# Pairing a minibinder with a bacterial GIY-YIG domain-containing protein

How do you get a small protein to hold on to the edge of a β-sheet? An edge strand offers backbone hydrogen bonds, which need a partner in the proper alignment, while the greasy and charged side chains around it need matching shapes and charges. That was the chemical problem posed by our target, a GIY-YIG domain-containing protein from bacteria.

Here was the target sequence: MMKIKIHWTTALTLRADPQLIYSPSVLESVDDVPGVYVFARKYGSRVTPLYVGKALNLKGRIKQQLNNLRLMRQIQDWEKNGARVLLLGYLKVHGSQDVGTALDVIERALIEHGLAEGHPLVNVQGTRTPFHTLSFTGNRMSEQVAPRQMFVKA

And here was the starting minibinder, 94 residues long: MSIDLRLRKGNASIRIRAEPIPGTGRYRAVIEVRVDDLVIEVSGEIPAKDPKDLRRKLRKRAQFAILIAALSAPSGTAVPVARVLSDLLFRLLS

Predicted starting complex, target first:
Amino acid sequence: MMKIKIHWTTALTLRADPQLIYSPSVLESVDDVPGVYVFARKYGSRVTPLYVGKALNLKGRIKQQLNNLRLMRQIQDWEKNGARVLLLGYLKVHGSQDVGTALDVIERALIEHGLAEGHPLVNVQGTRTPFHTLSFTGNRMSEQVAPRQMFVKA
Amino acid sequence: MSIDLRLRKGNASIRIRAEPIPGTGRYRAVIEVRVDDLVIEVSGEIPAKDPKDLRRKLRKRAQFAILIAALSAPSGTAVPVARVLSDLLFRLLS
């Protein structure tokens, strides 16, 4: 049996900092465990993912990203209105699949889901790879129907 | 209001649970997607204004779990896995 568990934490609001673009104080709420992270814009009820990443050591990787001023500037400047938030998905894997492989799958799923939803993910624009589009045959019965398309690498 | 929905067809199943966290406007949610011996579990707290908002957010998390299942499945089976699970999700939340 292979089991992949993802636990999403409550979104963390990024706060301005005099030295950096966003304060590293958010790190106090980040565990140093394997997982995925999403920098996003929150405006009202709308959450727009802007950057997706993964790490074996989430806290250390988020610290590195907060010091990446070019990236933080891009996140800050994308539609100036709205809050900037950090979404964390902590990972546990049971069975024969290793954690690194699971992180790759989950990160790819987040990117592909965001692209299918039409979100402007920053971290794929310069590295796009041709993808096969998977289409599901069937009637569109309501807005409750699952995604009609998925993107997979050939 | 709490949710505990489950549906199985053959070797595939989905379970969606959500319990209100008293006084917070948030729900503790757990979504499990299974095909054969592959199990994807996605959990966390979901802020929701009302049952319609909660249902919409649960659907999005289930769709994400289905995508992970399809990407984790043996080569060449991604579309069948996604299709069977998507059909279950539609029935479960329709």
């Amino acid at each position: 049996m292979m089991k992949i568990k993802i636990h999403w934490t409550t979104a963390l609001t990024l706060r301005a900092d005099p030295q950096l673009i966003y304060s590293p104080s958010v790190l106090e709420s980040v565990d140093d465990v394997p997982g995925v992270y999403v920098f996003a814009r929150k405006y009202g009820s709308r959450v727009t993912p802007l950057y997706v990443g993964k790490a074996l050591n989430l806290k250390g990787r988020i610290k590195q990203q907060l010091n990446n001023l070019r990236l933080m500037r891009q996140i800050q400047d994308w539609e100036k209105n709205g809050a900037r938030v950090l979404l964390l998905g902590y990972l546990k894997v049971h069975g024969s699949q290793d954690v690194g492989t699971a992180l790759d799958v989950i990160e790819r799923a987040l990117i592909e889901h965001g692209l299918a939803e039409g979100h402007p993910l920053v971290n794929v624009q310069g590295t796009r790879t041709p993808f096969h589009t998977l289409s599901f045959t069937g009637n569109r019965m309501s807005e409750q129907v699952a995604p009609r398309q998925m993107f997979v690498k050939a | 209001m709490s949710i505990d929905l489950r549906l199985r067809k053959g070797n595939a199943s989905i379970r969606i649970r959500a319990e209100p966290i008293p006084g917070t406007g948030r729900y503790r949610a757990v979504i499990e997607v299974r095909v054969d011996d592959l199990v994807i579990e996605v959990s966390g707290e979901i802020p929701a204004k009302d049952p319609k908002d909660l249902r919409r957010k649960l659907r999005k998390r289930a769709q994400f779990a289905i995508l992970i299942a399809a990407l984790s499945a043996p080569s060449g089976t991604a579309v069948p896995v996604a299709r069977v699970l998507s059909d279950l999700l539609f029935r479960l939340l329709s």

Every structure and every change in binding I describe was computed, and none was checked by experiment.

In the starting model, the binder's fourth strand ran alongside the target from Met2 to Trp8, and its first helix lay against the target helix bearing Ala109 and His113. A script chose the replacements, making each in the best design so far, which I'll call the parent.

## The paired strands

Probably, going by the prediction, E41K left the binder holding the target far less tightly. In the parent, binder Glu41 made backbone hydrogen bonds with target Ile4 and Ile6 and rested against Lys5. With lysine there, no reliable arrangement of the complex emerged. The target's Lys3 was also nearby, so I would infer that a positive charge was unwelcome between those lysines. The starting design remained the parent.

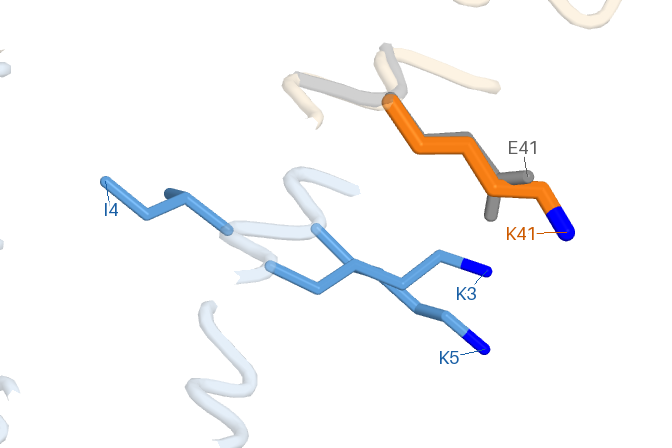
E41K laid onto the parent's pose, with the old side chain in gray, the new one in orange, and target Lys3, Ile4 and Lys5 in blue. In every panel, a dashed line is a polar contact in that particular model; some don't hold up in repeat predictions, and the text doesn't count them.

Here was the call for G44A: predicted binding was up, by a lot. Binder Gly44, further along the strand, had only grazed target His7 and Trp8, whereas alanine settled against Trp8. The binder also shifted, so that its Glu41 formed a salt bridge with target Lys3 and its Arg61 reached Trp8. The added methyl group plausibly filled a space beside the indole ring, and it may also have steadied the strand, since alanine is less flexible than glycine. This design became the parent.

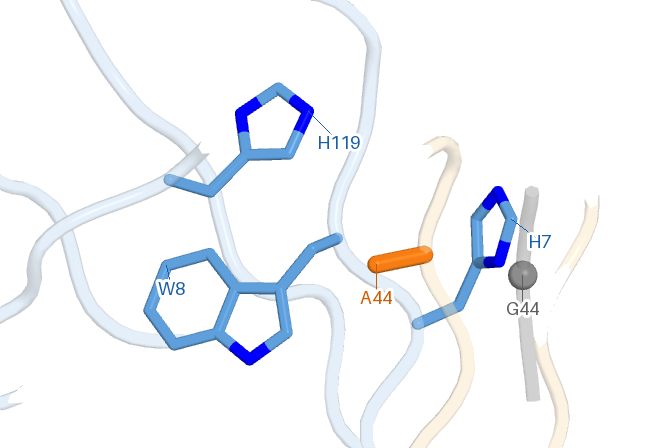
G44A, shown with target His7, Trp8 and His119.

I40V, within the binder's pairing strand, was predicted to disfavor binding. Binder Ile40 had leaned on target Ile4, and valine, a carbon shorter, hardly reached it. Valine suits a strand well, so the lost hydrophobic contact seemed the likelier cause. The binder moved and its Ile68 picked up target Ile106, but the parent stayed ahead.

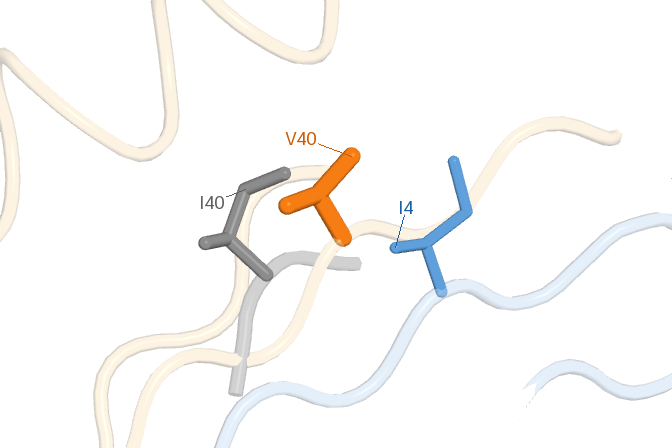
I40V, shown with target Ile4.

## The face of the first helix

If you made R61E in this binder, computed binding stayed about where it was. Binder Arg61 had lain against target Trp8, which glutamate only brushed. In the shifted pose, binder Gln63 gained a hydrogen bond to the backbone of target Gln144, perhaps in compensation. Apparently the positive charge was dispensable, but with no clear gain, the parent was kept.

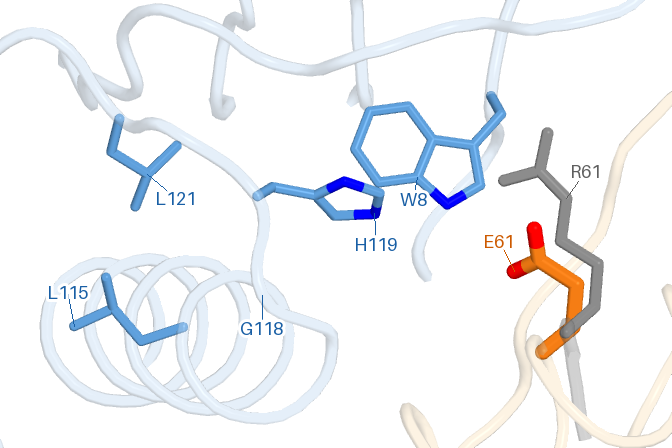
R61E, with target Trp8, Leu115 and His119 nearby.

What R61K produced in the model was far weaker binding. Where the parent had binder Arg61 against target Trp8, this design could not be placed on the target with any certainty. We usually call arginine to lysine conservative, yet it fared much worse than reversing the charge. The contacts did not explain that, and lysine was dropped.

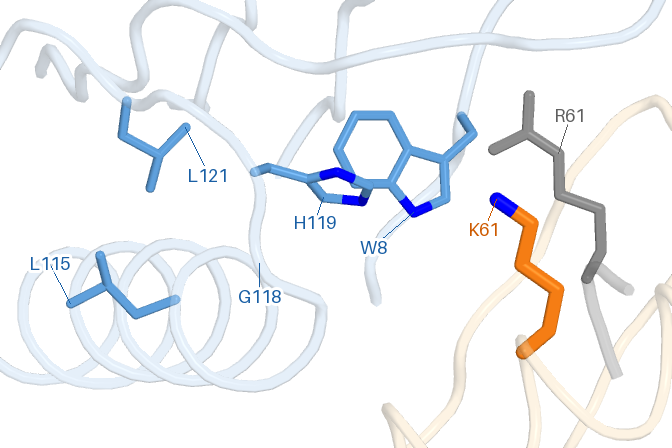
R61K, in the neighborhood of target Trp8, Gly118 and His119.

I'd call R61M a predicted loser for binding the target. Methionine found no lasting partner in place of target Trp8, and as the pose changed, binder Leu71 came away from target Val105. Across these replacements, neither charge nor greasiness gave a simple rule for the position. Arg61 stayed in the binder.

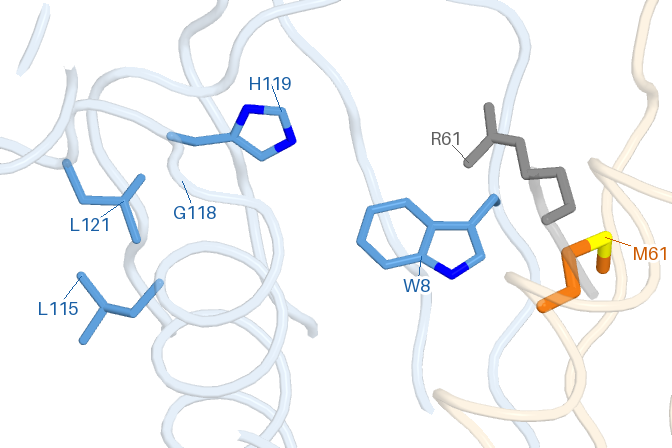
R61M, drawn beside target Trp8, Leu115 and Leu121.

F64D probably left the binder with a much looser grip, according to the calculation. Binder Phe64 had sat among target Ile6, Trp8, Ala109 and Leu110, bridging the strand and the helix. The aspartate design had no dependable pose and was discarded. Removing a large ring and pushing a carboxylate toward a nonpolar pocket would be expected to cost both packing and hydration.

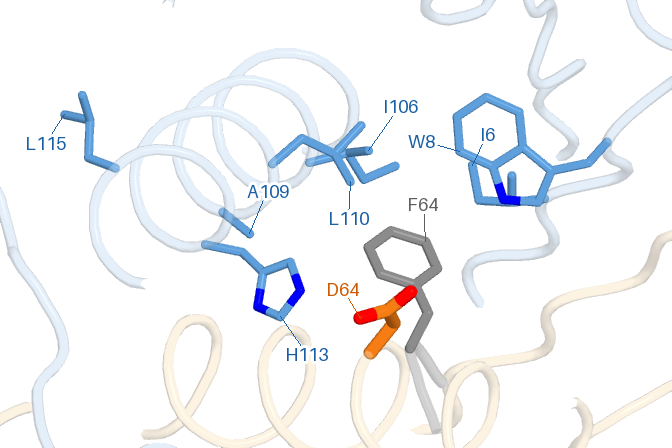
F64D, among target Ile6, Trp8, Ala109 and Leu110.

For K60R, the call was that predicted binding went sharply down. Binder Lys60 had no consistent partner in this parent, while arginine made a salt bridge with target Glu117 as the binder shifted. That new contact did not account for the result, and it reminds us that an attractive interaction can appear in a poorer design. The parent was unchanged.

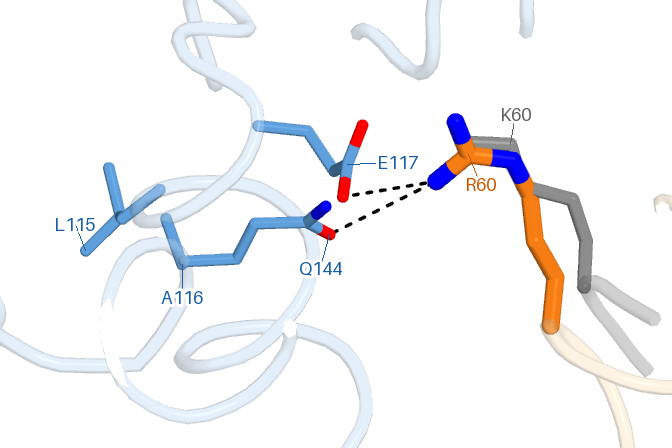
K60R, shown with target Leu115, Ala116, Glu117 and Gln144.

## The strand and the binder's loops

S43M, within the strand pairing, strongly disfavored binding in the prediction. Binder Ser43 had made backbone hydrogen bonds with target Ile6 and Trp8, and also hydrogen-bonded to His7. With methionine, the complex had no well-defined arrangement. My inference is that a small hydroxyl-bearing side chain suited this spot better than a long nonpolar one. Serine was retained.

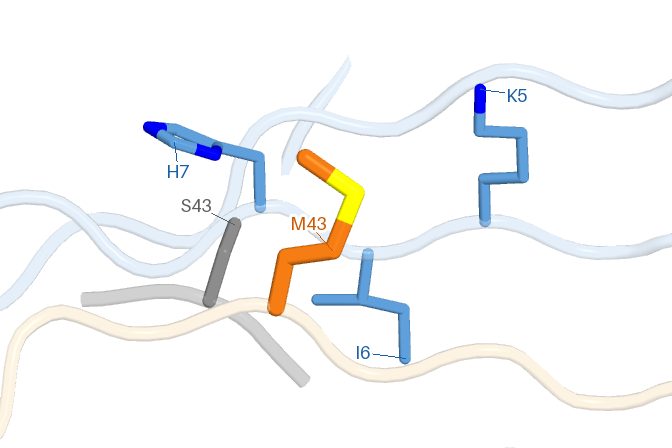
S43M, opposite target Lys5, Ile6 and His7.

If you made A73P, modelled binding went down steeply. Binder Ala73 sat in a loop with no persistent hold on the target, yet the proline design yielded no trustworthy pose and was set aside. Direct contacts offered no explanation. Proline restricts the backbone, so it may have disturbed the connection between the binder's helices.

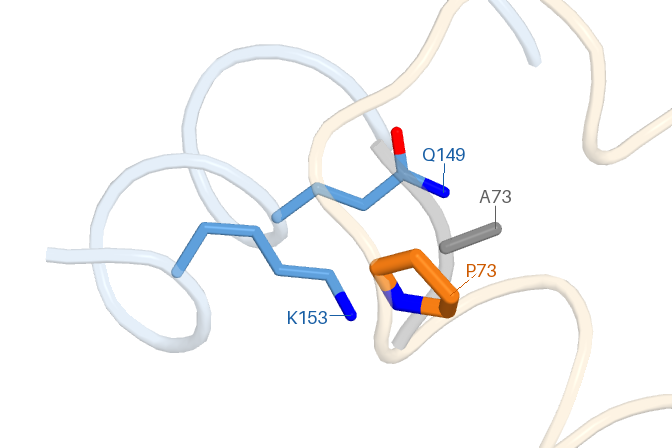
A73P laid onto the parent's pose, with target Gln149 and Lys153.

What D37N produced was tighter predicted binding. This binder loop residue, just ahead of the pairing strand, kept its backbone hydrogen bond with target Met2 but stopped resting on Met1. Elsewhere, binder Ile68 gained contact with target Ile106. A neutral amide may have been easier to hold at the interface than a carboxylate, though the contacts did not establish that. This design, carrying G44A+D37N, became the parent.

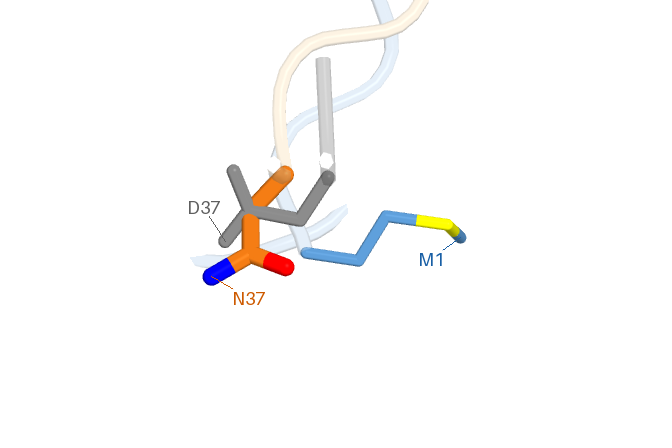
D37N, beside target Met1.

## The hydrophobic patch and its rim

I'd call L67P a heavy loser for predicted binding. Binder Leu67 had nestled against target His113, Leu134 and Phe136, whereas proline merely skimmed Ala109. Binder Phe64 and Leu71 also lost their contact with that alanine. Proline lacks the backbone NH that a helix relies on, so it probably distorted the first helix as well as removing leucine's packing. The parent stood.

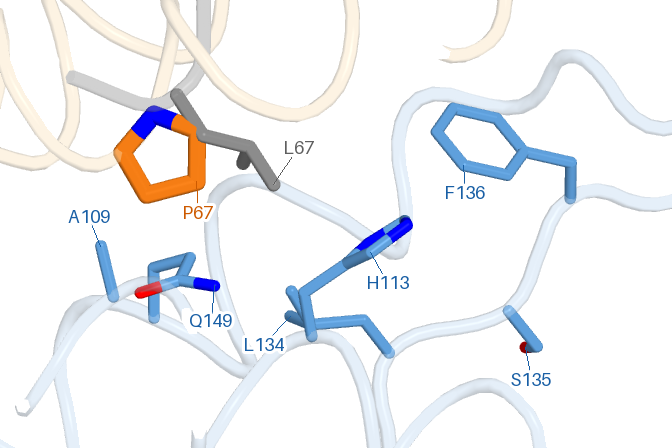
L67P, with target Ala109, His113, Leu134 and Phe136.

Probably, on the computed evidence, I40W left the binder bound far less tightly. Binder Ile40 had engaged target Ile4, and tryptophan extended that reach to Ile6, Ala102, Val105 and Ile106. The pose shifted, bringing gains that included a salt bridge from binder Glu32 to target Lys3. But binder Arg61, Phe64 and Ile68 lost target Trp8, Ile6 and Ile106, respectively. The bulky ring seemed to win its contacts at the first helix's expense, and it was not kept.

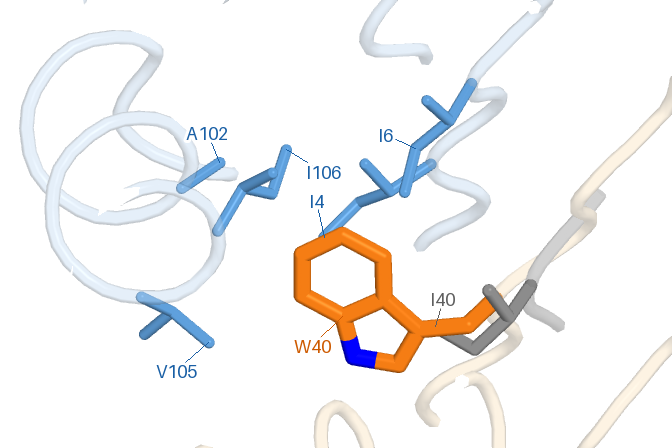
I40W, among target Ile4, Ile6, Ala102, Val105 and Ile106.

Here was the prediction for A82S: binding was down. Binder Ala82, on the second helix, had touched target Met141, and serine met Phe136 instead. Binder Gln63, Leu67 and Phe90 picked up target Val145, Ala109 and Met141, respectively, while binder Ile68 lost target Ile106. A hydroxyl may have been poorly satisfied in such nonpolar company, although the rearrangement left the cause uncertain. Alanine stayed.

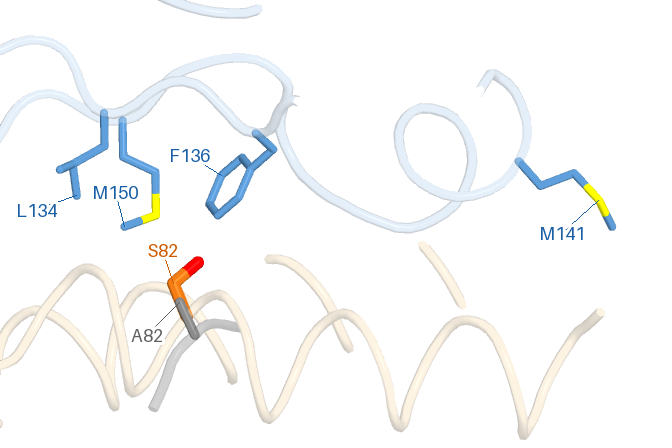
A82S, near target Leu134, Phe136, Met141 and Met150.

K60R, now made in the G44A+D37N parent, was predicted to disfavor binding. This time binder Lys60 had a salt bridge with target Glu117, and arginine made only glancing contact with His113 and Glu117. It is tempting to blame the lost bridge, but arginine had also fared poorly when it gained one, so that interaction could not explain both results. Lysine was kept.

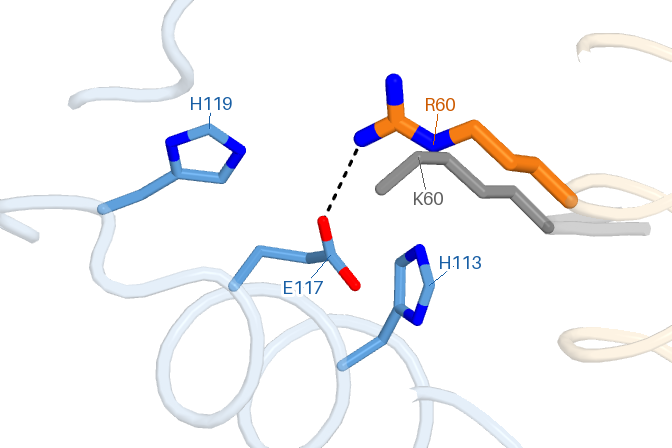
K60R, shown with target His113, Glu117 and His119.

## The whole interface

The best design overall was G44A+D37N, with a confidently modelled interface and far better predicted binding than the start.

Its sequence was: MSIDLRLRKGNASIRIRAEPIPGTGRYRAVIEVRVDNLVIEVSAEIPAKDPKDLRRKLRKRAQFAILIAALSAPSGTAVPVARVLSDLLFRLLS

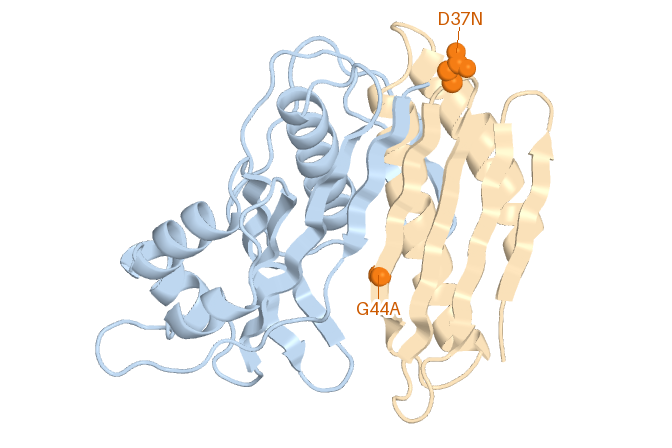
The final complex, with the target in pale blue, the binder in pale orange, and the side chains changed by G44A+D37N as orange spheres.

So what did this target want? The predictions favored a binder strand paired along target Met2 to Trp8. On the binder, they preferred asparagine to aspartate at position 37, a medium hydrophobic side chain like isoleucine at 40, and glutamate at 41, facing the target's lysines. They also favored serine at 43 for target His7, and alanine over glycine at 44 for target Trp8.

Beside the strand, they favored hydrophobic packing from the binder's helices: an aromatic ring at 64, leucine at 67 and a small nonpolar residue at 82. Lysine did better than arginine at 60, and arginine or glutamate served at 61, for reasons the contacts left open.

What they argued against was positive charge beside the target's lysines, polar groups in the greasy patch, oversized side chains along the strand, and proline in the first helix or the loop after it.